The target is a YdhG-like domain-containing protein from Corynebacterium.

Target sequence: MAVQHMTDETIAEFFADHLSRVDDDMQRAVALEVLEWVHEKYPELGVRIAWSQPMFTLDGTFIIGFSYAKKHMAIAPERAGIEKFADEFDARGLSYGKMMVRFPWPKDGKAESMPLDLLAKMIEFNMEDKRGMTTFWR

Starting minibinder sequence: QLSFDEYEDIIFFAAKEVSKIDPDKGATLFELLEEFFSATDDEARNKVIEKFLKFMEKIEKEQ

This is the structural model for those sequences.
Amino acid sequence: MAVQHMTDETIAEFFADHLSRVDDDMQRAVALEVLEWVHEKYPELGVRIAWSQPMFTLDGTFIIGFSYAKKHMAIAPERAGIEKFADEFDARGLSYGKMMVRFPWPKDGKAESMPLDLLAKMIEFNMEDKRGMTTFWR
Amino acid sequence: QLSFDEYEDIIFFAAKEVSKIDPDKGATLFELLEEFFSATDDEARNKVIEKFLKFMEKIEKEQ
Repeated sequence: MAVQHMTDETIAEFFADHLSRVDDDMQRAVALEVLEWVHEKYPELGVRIAWSQPMFTLDGTFIIGFSYAKKHMAIAPERAGIEKFADEFDARGLSYGKMMVRFPWPKDGKAESMPLDLLAKMIEFNMEDKRGMTTFWR
Repeated sequence: QLSFDEYEDIIFFAAKEVSKIDPDKGATLFELLEEFFSATDDEARNKVIEKFLKFMEKIEKEQ
């Protein structure tokens, strides 16, 4: 599947077709709201869909990616991002592996109940740590 | 026995590493990863794992 870059669309317009794959109405709404929140907070980040994943980029480098499973939203900050924040993941009881941390879907159905402060830390860490890079991946 | 969450990570890791040296094979692995995330039950997840393991075996034999 070709890489799709957002240009003049809103986040809702750009991701509408991709998010239609998320069957649960609450999960689809939360997923959209989180993507909107990232875009509003970090407008300097490019927005794309690559390999069926929403991704945010800085100067053509990967910053953060999203995938949606039945039980969680999976956040991909690269291995360095996982390692940087592993202690905080443990403290919050979040499941994670080497490549992804798993944010459970919020029981109250509200995006603001997601650990968005931690998401912001991961994004900002990568924006700083990857400054000046010319390759997409670390 | 690896959990489905562990396979999520393993497939992602493989897709990323393979894409650095063979973009077409990397793209195939990312498609499997999306299929894995989109799976609605354990039978579907196990089918993706089978495809993944077969594909990786094929790659290893070609080296």

All structures and binding effects described here were computed rather than measured, and they may be mistaken.

The first mutant carried A27V in the binder's second helix, where alanine only grazed target W51. It scored level with the starting design, which remained the baseline. Valine packed against target M1, but this added nonpolar contact brought no evident benefit.

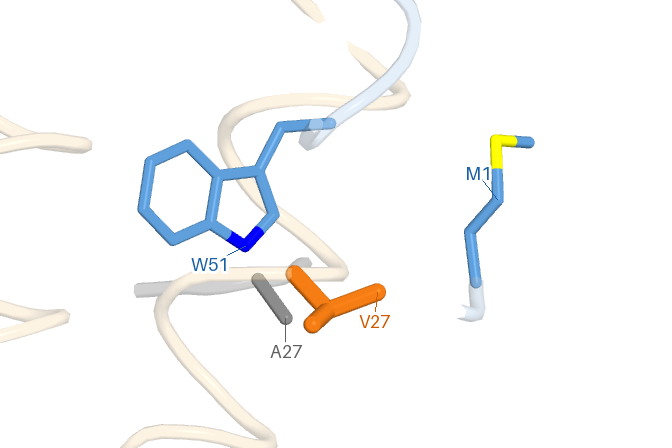
A27V beside target M1 and W51, with the old side chain in gray, the new one in orange and target residues in blue. Here and below, any dashes link polar atoms that lie close in one sampled model; only those that persist from model to model count as bonds in the text.

F37Q, also in the second helix, replaced a ring that lay against target S67, A69, A74 and M100. The mutation was predicted to strengthen binding and became part of the baseline. Glutamine kept the A69 contact and formed a hydrogen bond to S67, while binder F12 gained packing on target Q53. The site probably rewarded a well-placed polar group more than broad hydrophobic coverage.

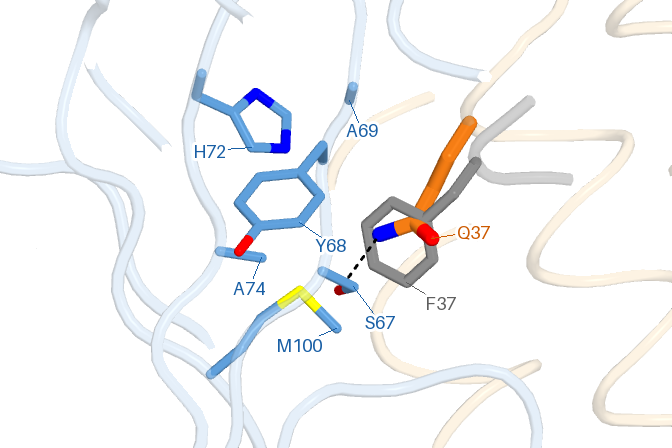
F37Q with target S67, A69, A74 and M100.

Q37Y exchanged that glutamine, with its bond to target S67 and packing on A69, for tyrosine. By the model, this mutant was less likely to bind, and glutamine was kept. Tyrosine rested on target S67 and A74 without the hydrogen bond, and binder E8 lost its bond to target H72. The ring's hydroxyl was apparently no substitute for the amide.

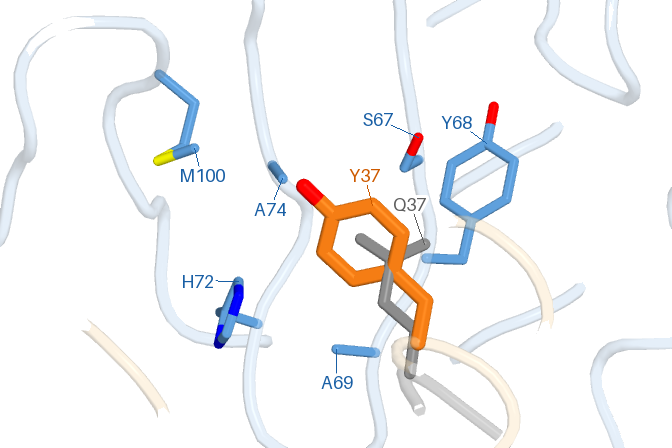
Q37Y with target S67, A69 and A74.

In the first helix, E8Y altered a glutamate that hydrogen-bonded to target H72, packed on M100 and formed a salt bridge with R102. The mutant scored far below the baseline and was dropped. No reliable bound structure emerged, so tyrosine's contacts could not be assigned. Losing the negative charge and adding bulk were both plausible causes.

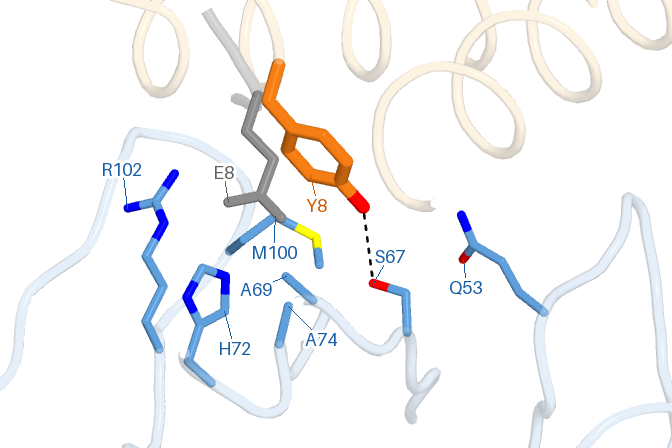
E8Y with target H72, M100 and R102.

F30L changed a second-helix phenylalanine that packed against target W51. It was expected to hurt binding greatly and was not retained. Leucine still reached W51 and also touched target S52, but the salt bridge between binder K16 and target E78 disappeared. A flat aromatic ring may have seated the helix against the tryptophan in a way that a branched side chain could not.

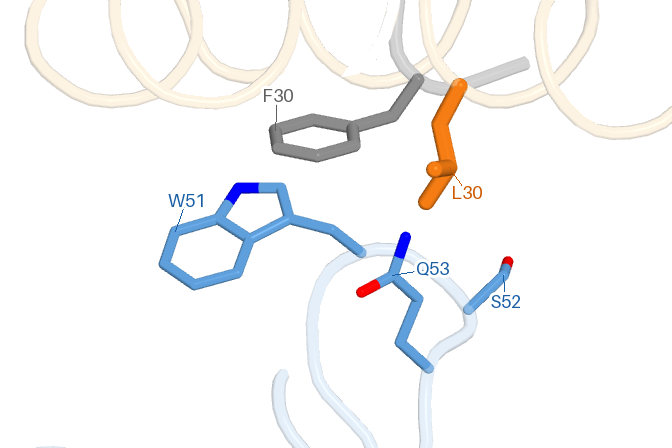
F30L with target W51, S52 and Q53.

E8R reversed the charge of the glutamate that engaged target H72, M100 and R102. The model made this mutant much less likely to bind, and the baseline stood. It yielded no dependable pose. Arginine would have put a positive charge next to target R102, presumably turning an attraction into a repulsion.

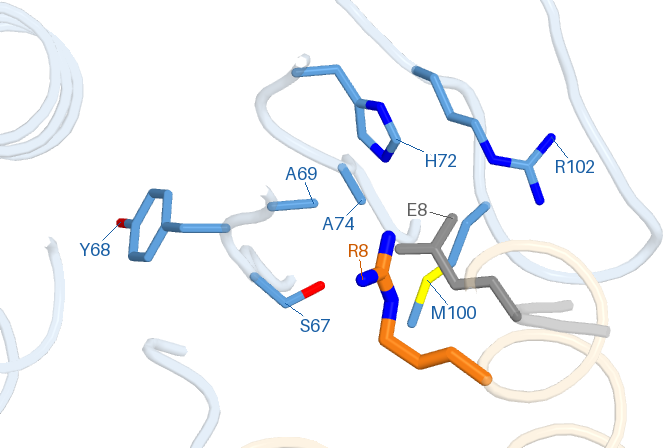
E8R with target H72, M100 and R102.

F12I replaced a first-helix phenylalanine that contacted target Q53, A76, M99 and M100. This was predicted to weaken binding severely, so phenylalanine stayed. The mutant could not be placed on the target with confidence. Isoleucine is hydrophobic too, but its shorter, β-branched side chain probably could not span the surface that the ring had covered.

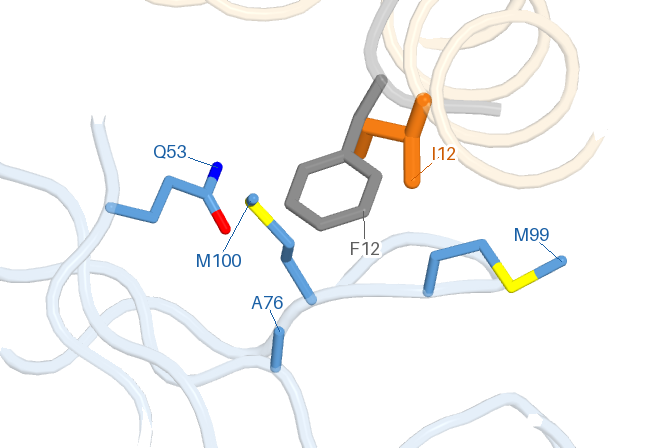
F12I with target Q53, A76, M99 and M100.

E8D shortened the acidic side chain that reached target H72, M100 and R102. The mutant fell far below the baseline and was discarded. Aspartate still packed on M100 but made neither the hydrogen bond to H72 nor the salt bridge to R102, and binder D5 lost its own salt bridge to that arginine. Together with the tyrosine and arginine mutants, this suggested that position 8 needed both a carboxylate and the reach of glutamate.

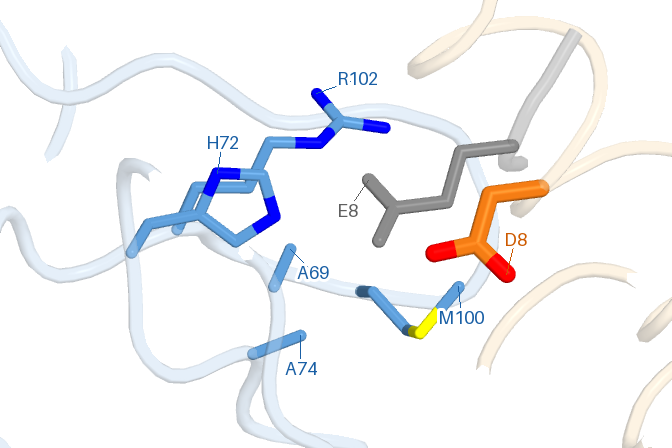
E8D with target H72, M100 and R102.

F30T put a small polar residue in place of the ring lying on target W51. A large weakening of binding was predicted, and the mutation was set aside. No trustworthy complex was obtained. Since leucine had also fared poorly, the likeliest reading was that this position required the size or aromatic shape of phenylalanine.

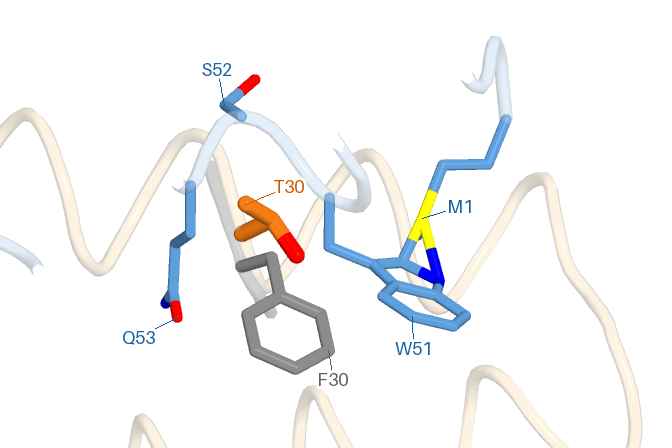
F30T with target W51, S52 and Q53.

S19A removed the hydroxyl from a first-helix serine that had no stable contact with the target. The mutant scored far above the baseline and replaced it, now carrying both F37Q and S19A. Alanine packed on target W51, and binder D9 formed a salt bridge with target R102. A methyl group probably suited the tryptophan surface better than a hydroxyl, which is costly to bury without a partner. Alanine's greater helix propensity may also have contributed.

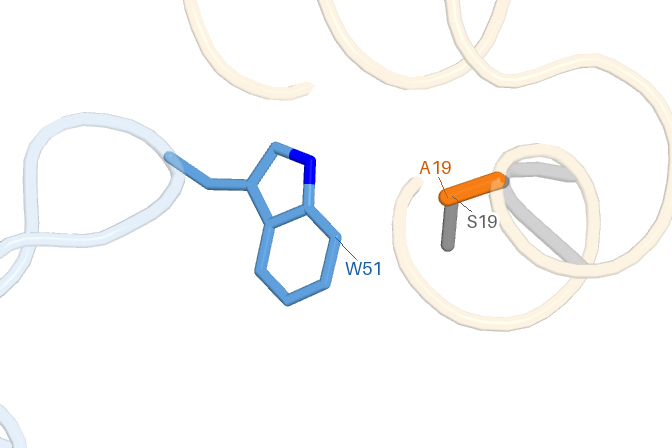
S19A beside target W51.

P23D, early in the binder's second helix, replaced a proline that made no persistent target contact. Predicted binding was essentially unchanged, and proline was kept. The aspartate hydrogen-bonded to target W51 and to the backbone of target M1, while binder D9 lost its salt bridge. The new bonds may have done little more than replace those that the groups would otherwise make with water.

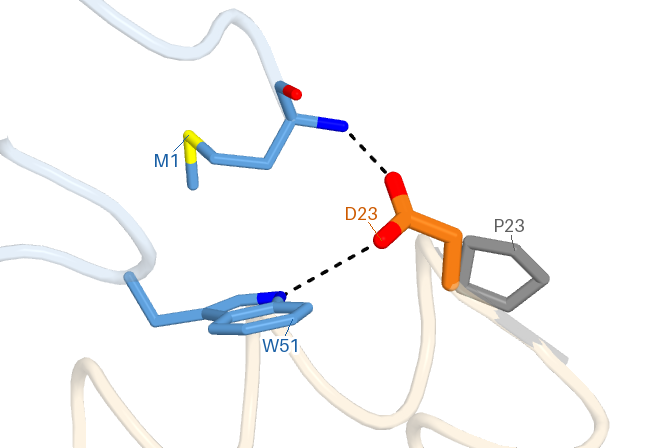
P23D with target M1 and W51.

Q37H changed the glutamine that hydrogen-bonded to target S67, packed on A69 and shared a backbone hydrogen bond with K70. The mutation was expected to hurt and was not carried forward. Histidine packed on target Y68 and A69 but made neither hydrogen bond. Although polar, its rigid ring seemed unable to reproduce the geometry of the flexible glutamine.

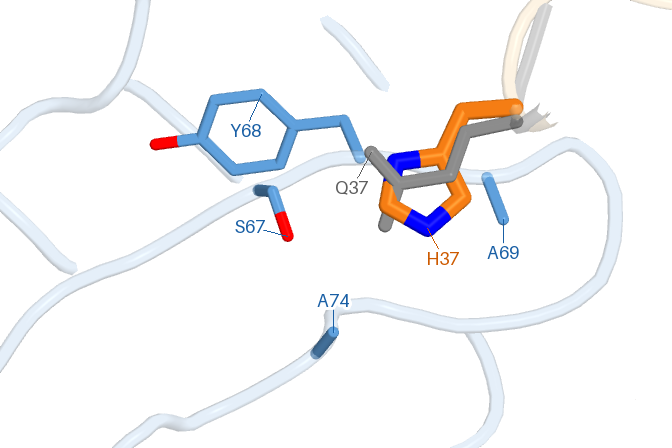
Q37H with target S67, Y68 and A69.

A39P lay in the loop after the second helix, where alanine brushed target K70. This mutant scored below the baseline, so alanine remained. Proline packed on K70, while the distant binder D5 lost a hydrogen bond to target S95. The local contacts did not explain the decline, though proline may have constrained the loop unfavorably.

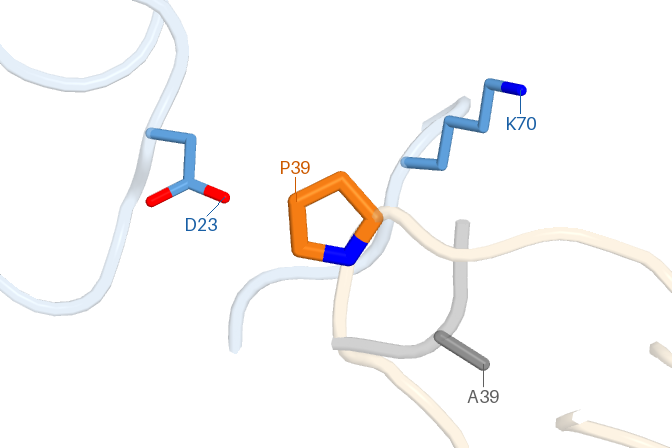
A39P with target D23 and K70, the old binder overlaid on the new pose.

A27L enlarged the second-helix alanine that sat at the edge of target W51. The mutant was about as likely to bind as the baseline, by the model, and was not adopted. Leucine packed on W51, and binder F30 picked up a contact with target Q53. As with valine, extra hydrophobic bulk was tolerated without gain, suggesting a peripheral position.

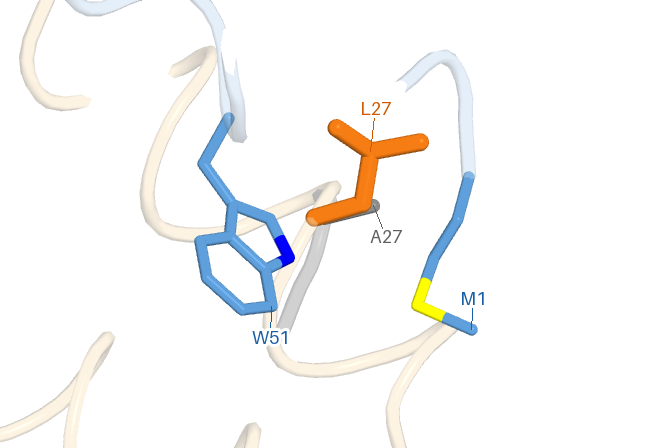
A27L with target M1 and W51.

E34D shortened a second-helix glutamate that formed a salt bridge with target R21 and a hydrogen bond with S52. It was expected neither to help nor to hurt appreciably, and the baseline was unchanged. Aspartate preserved the salt bridge but lost the bond to S52. Unlike position 8, this site appeared to accept either acid, perhaps because the shorter one could still reach its arginine.

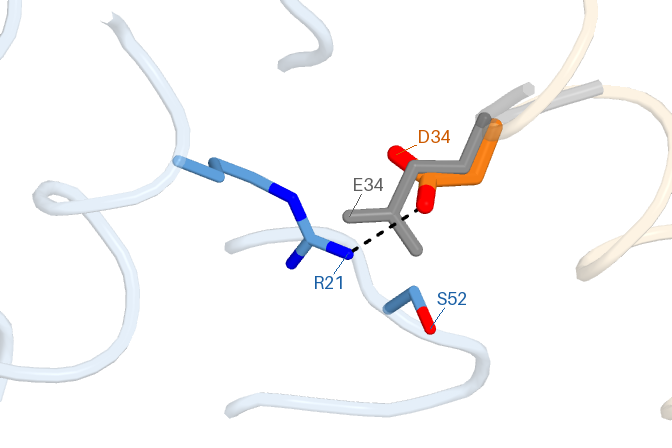
E34D with target R21 and S52.

F13L replaced a first-helix phenylalanine that rested on target M99. The mutant scored about the same as the baseline and was not taken further. Leucine packed on the same methionine, so a nonpolar side chain seemed sufficient here, with or without a ring.

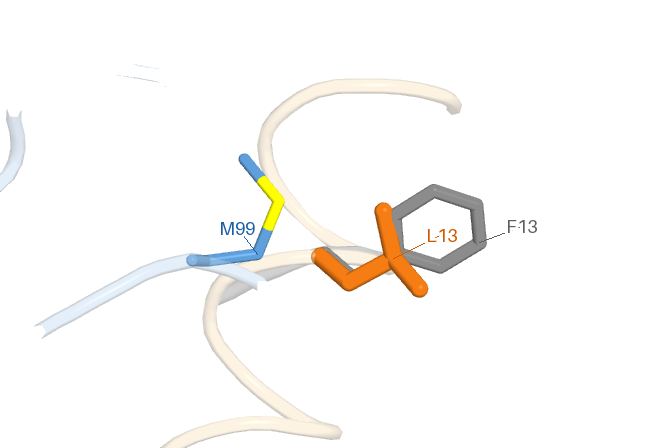
F13L beside target M99.

A39G removed the methyl group from the loop alanine that lightly touched target K70. The model predicted little change in binding, and alanine was retained. Glycine made similarly marginal contact with K70. The side chain evidently contributed little, consistent with the earlier proline effect having arisen from the backbone.

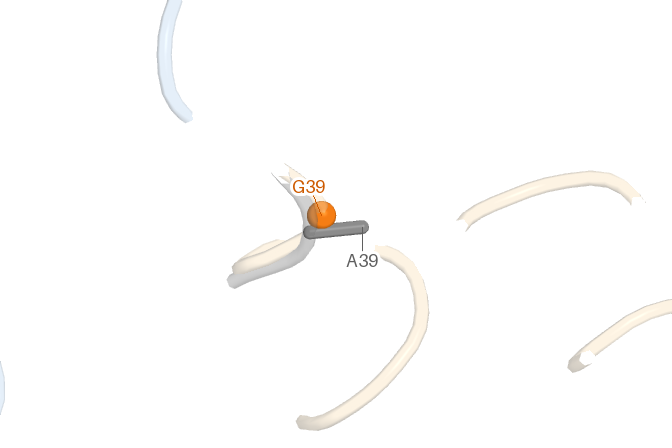
A39G, with no target residue near enough to be drawn.

Q37N kept the amide but shortened the residue that contacted target S67, A69 and the K70 backbone. It was predicted to weaken binding sharply and was rejected. Asparagine packed on A69 but lacked both hydrogen bonds. Of the side chains tried here, only glutamine had bonded to S67, implying that the amide had to be presented at the proper distance.

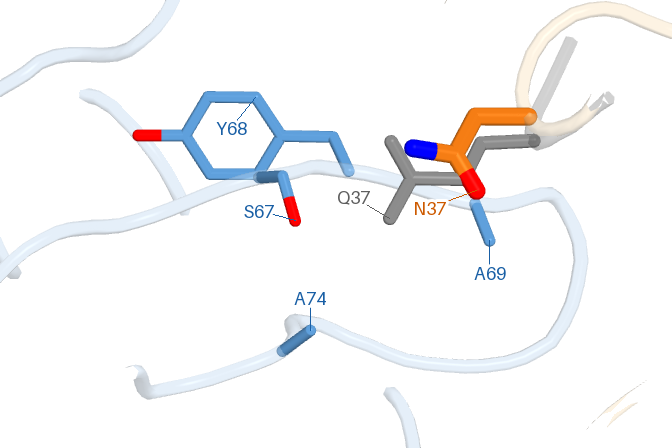
Q37N with target S67, Y68 and A69.

S38R, at the end of the second helix, replaced a serine that scarcely reached target K70. The mutation was expected to help binding and was added to the baseline. Arginine formed a salt bridge with target D23, hydrogen-bonded to target Q27 and the backbone of Y68 and A69, and packed on V22 and K70. Its long side chain and guanidinium group apparently exploited a polar site beyond serine's reach. These gains seemed to outweigh the nearby positive charge of K70 and the loss of some polar contacts by binder D5 and D9.

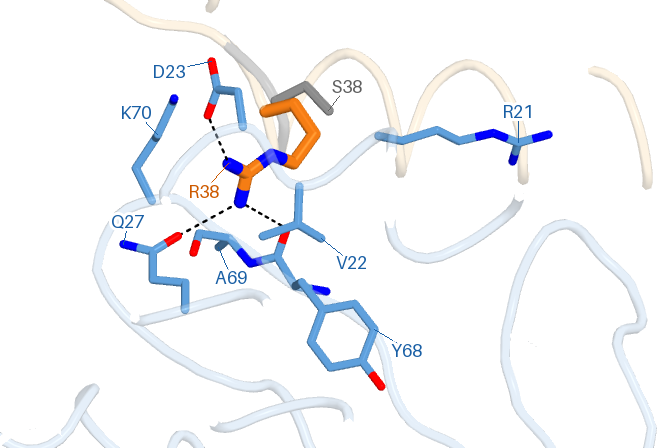
S38R with target V22, D23, Q27, Y68, A69 and K70.

The best design overall combined F37Q, S19A and S38R. It scored far above the starting design, and its interface was modelled with confidence.

Final sequence: QLSFDEYEDIIFFAAKEVAKIDPDKGATLFELLEEFQRATDDEARNKVIEKFLKFMEKIEKEQ

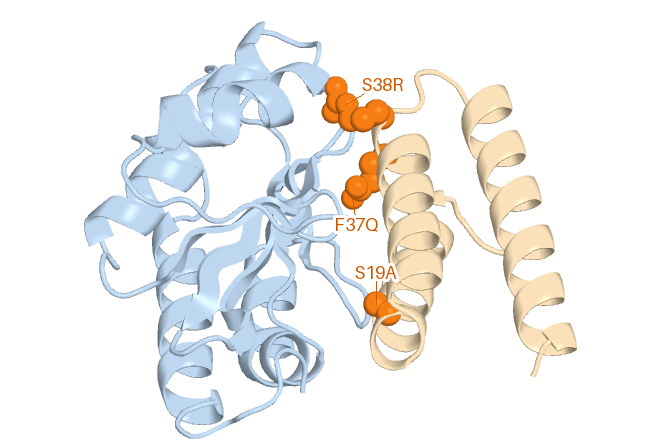
The final complex, with the target in pale blue, the binder in pale orange and the side chains that differ from the start as orange spheres.

For this target, the predictions favored two helices bearing hydrophobic anchors and precisely placed polar groups. On the first helix, they favored glutamate at position 8 to reach target H72 and R102, phenylalanine at 12 over target A76, M99 and M100, and alanine rather than serine at 19 against target W51. On the second, they favored phenylalanine at 30 on that same tryptophan, glutamine at 37 to bond with target S67, and arginine at 38 to engage target D23, Q27 and the nearby backbone. Binder D5, D9, K16 and K20 also contacted the target, but their importance was not tested by mutation.

Other positions were more permissive in the model. Position 13 accepted leucine and position 34 either acid, while added contacts at 23 and 27 brought no gain. The predictions argued against changing the charge or length of binder E8, replacing the rings at 12 or 30 with smaller side chains, putting a ring or a shorter amide at 37, and introducing proline at 39.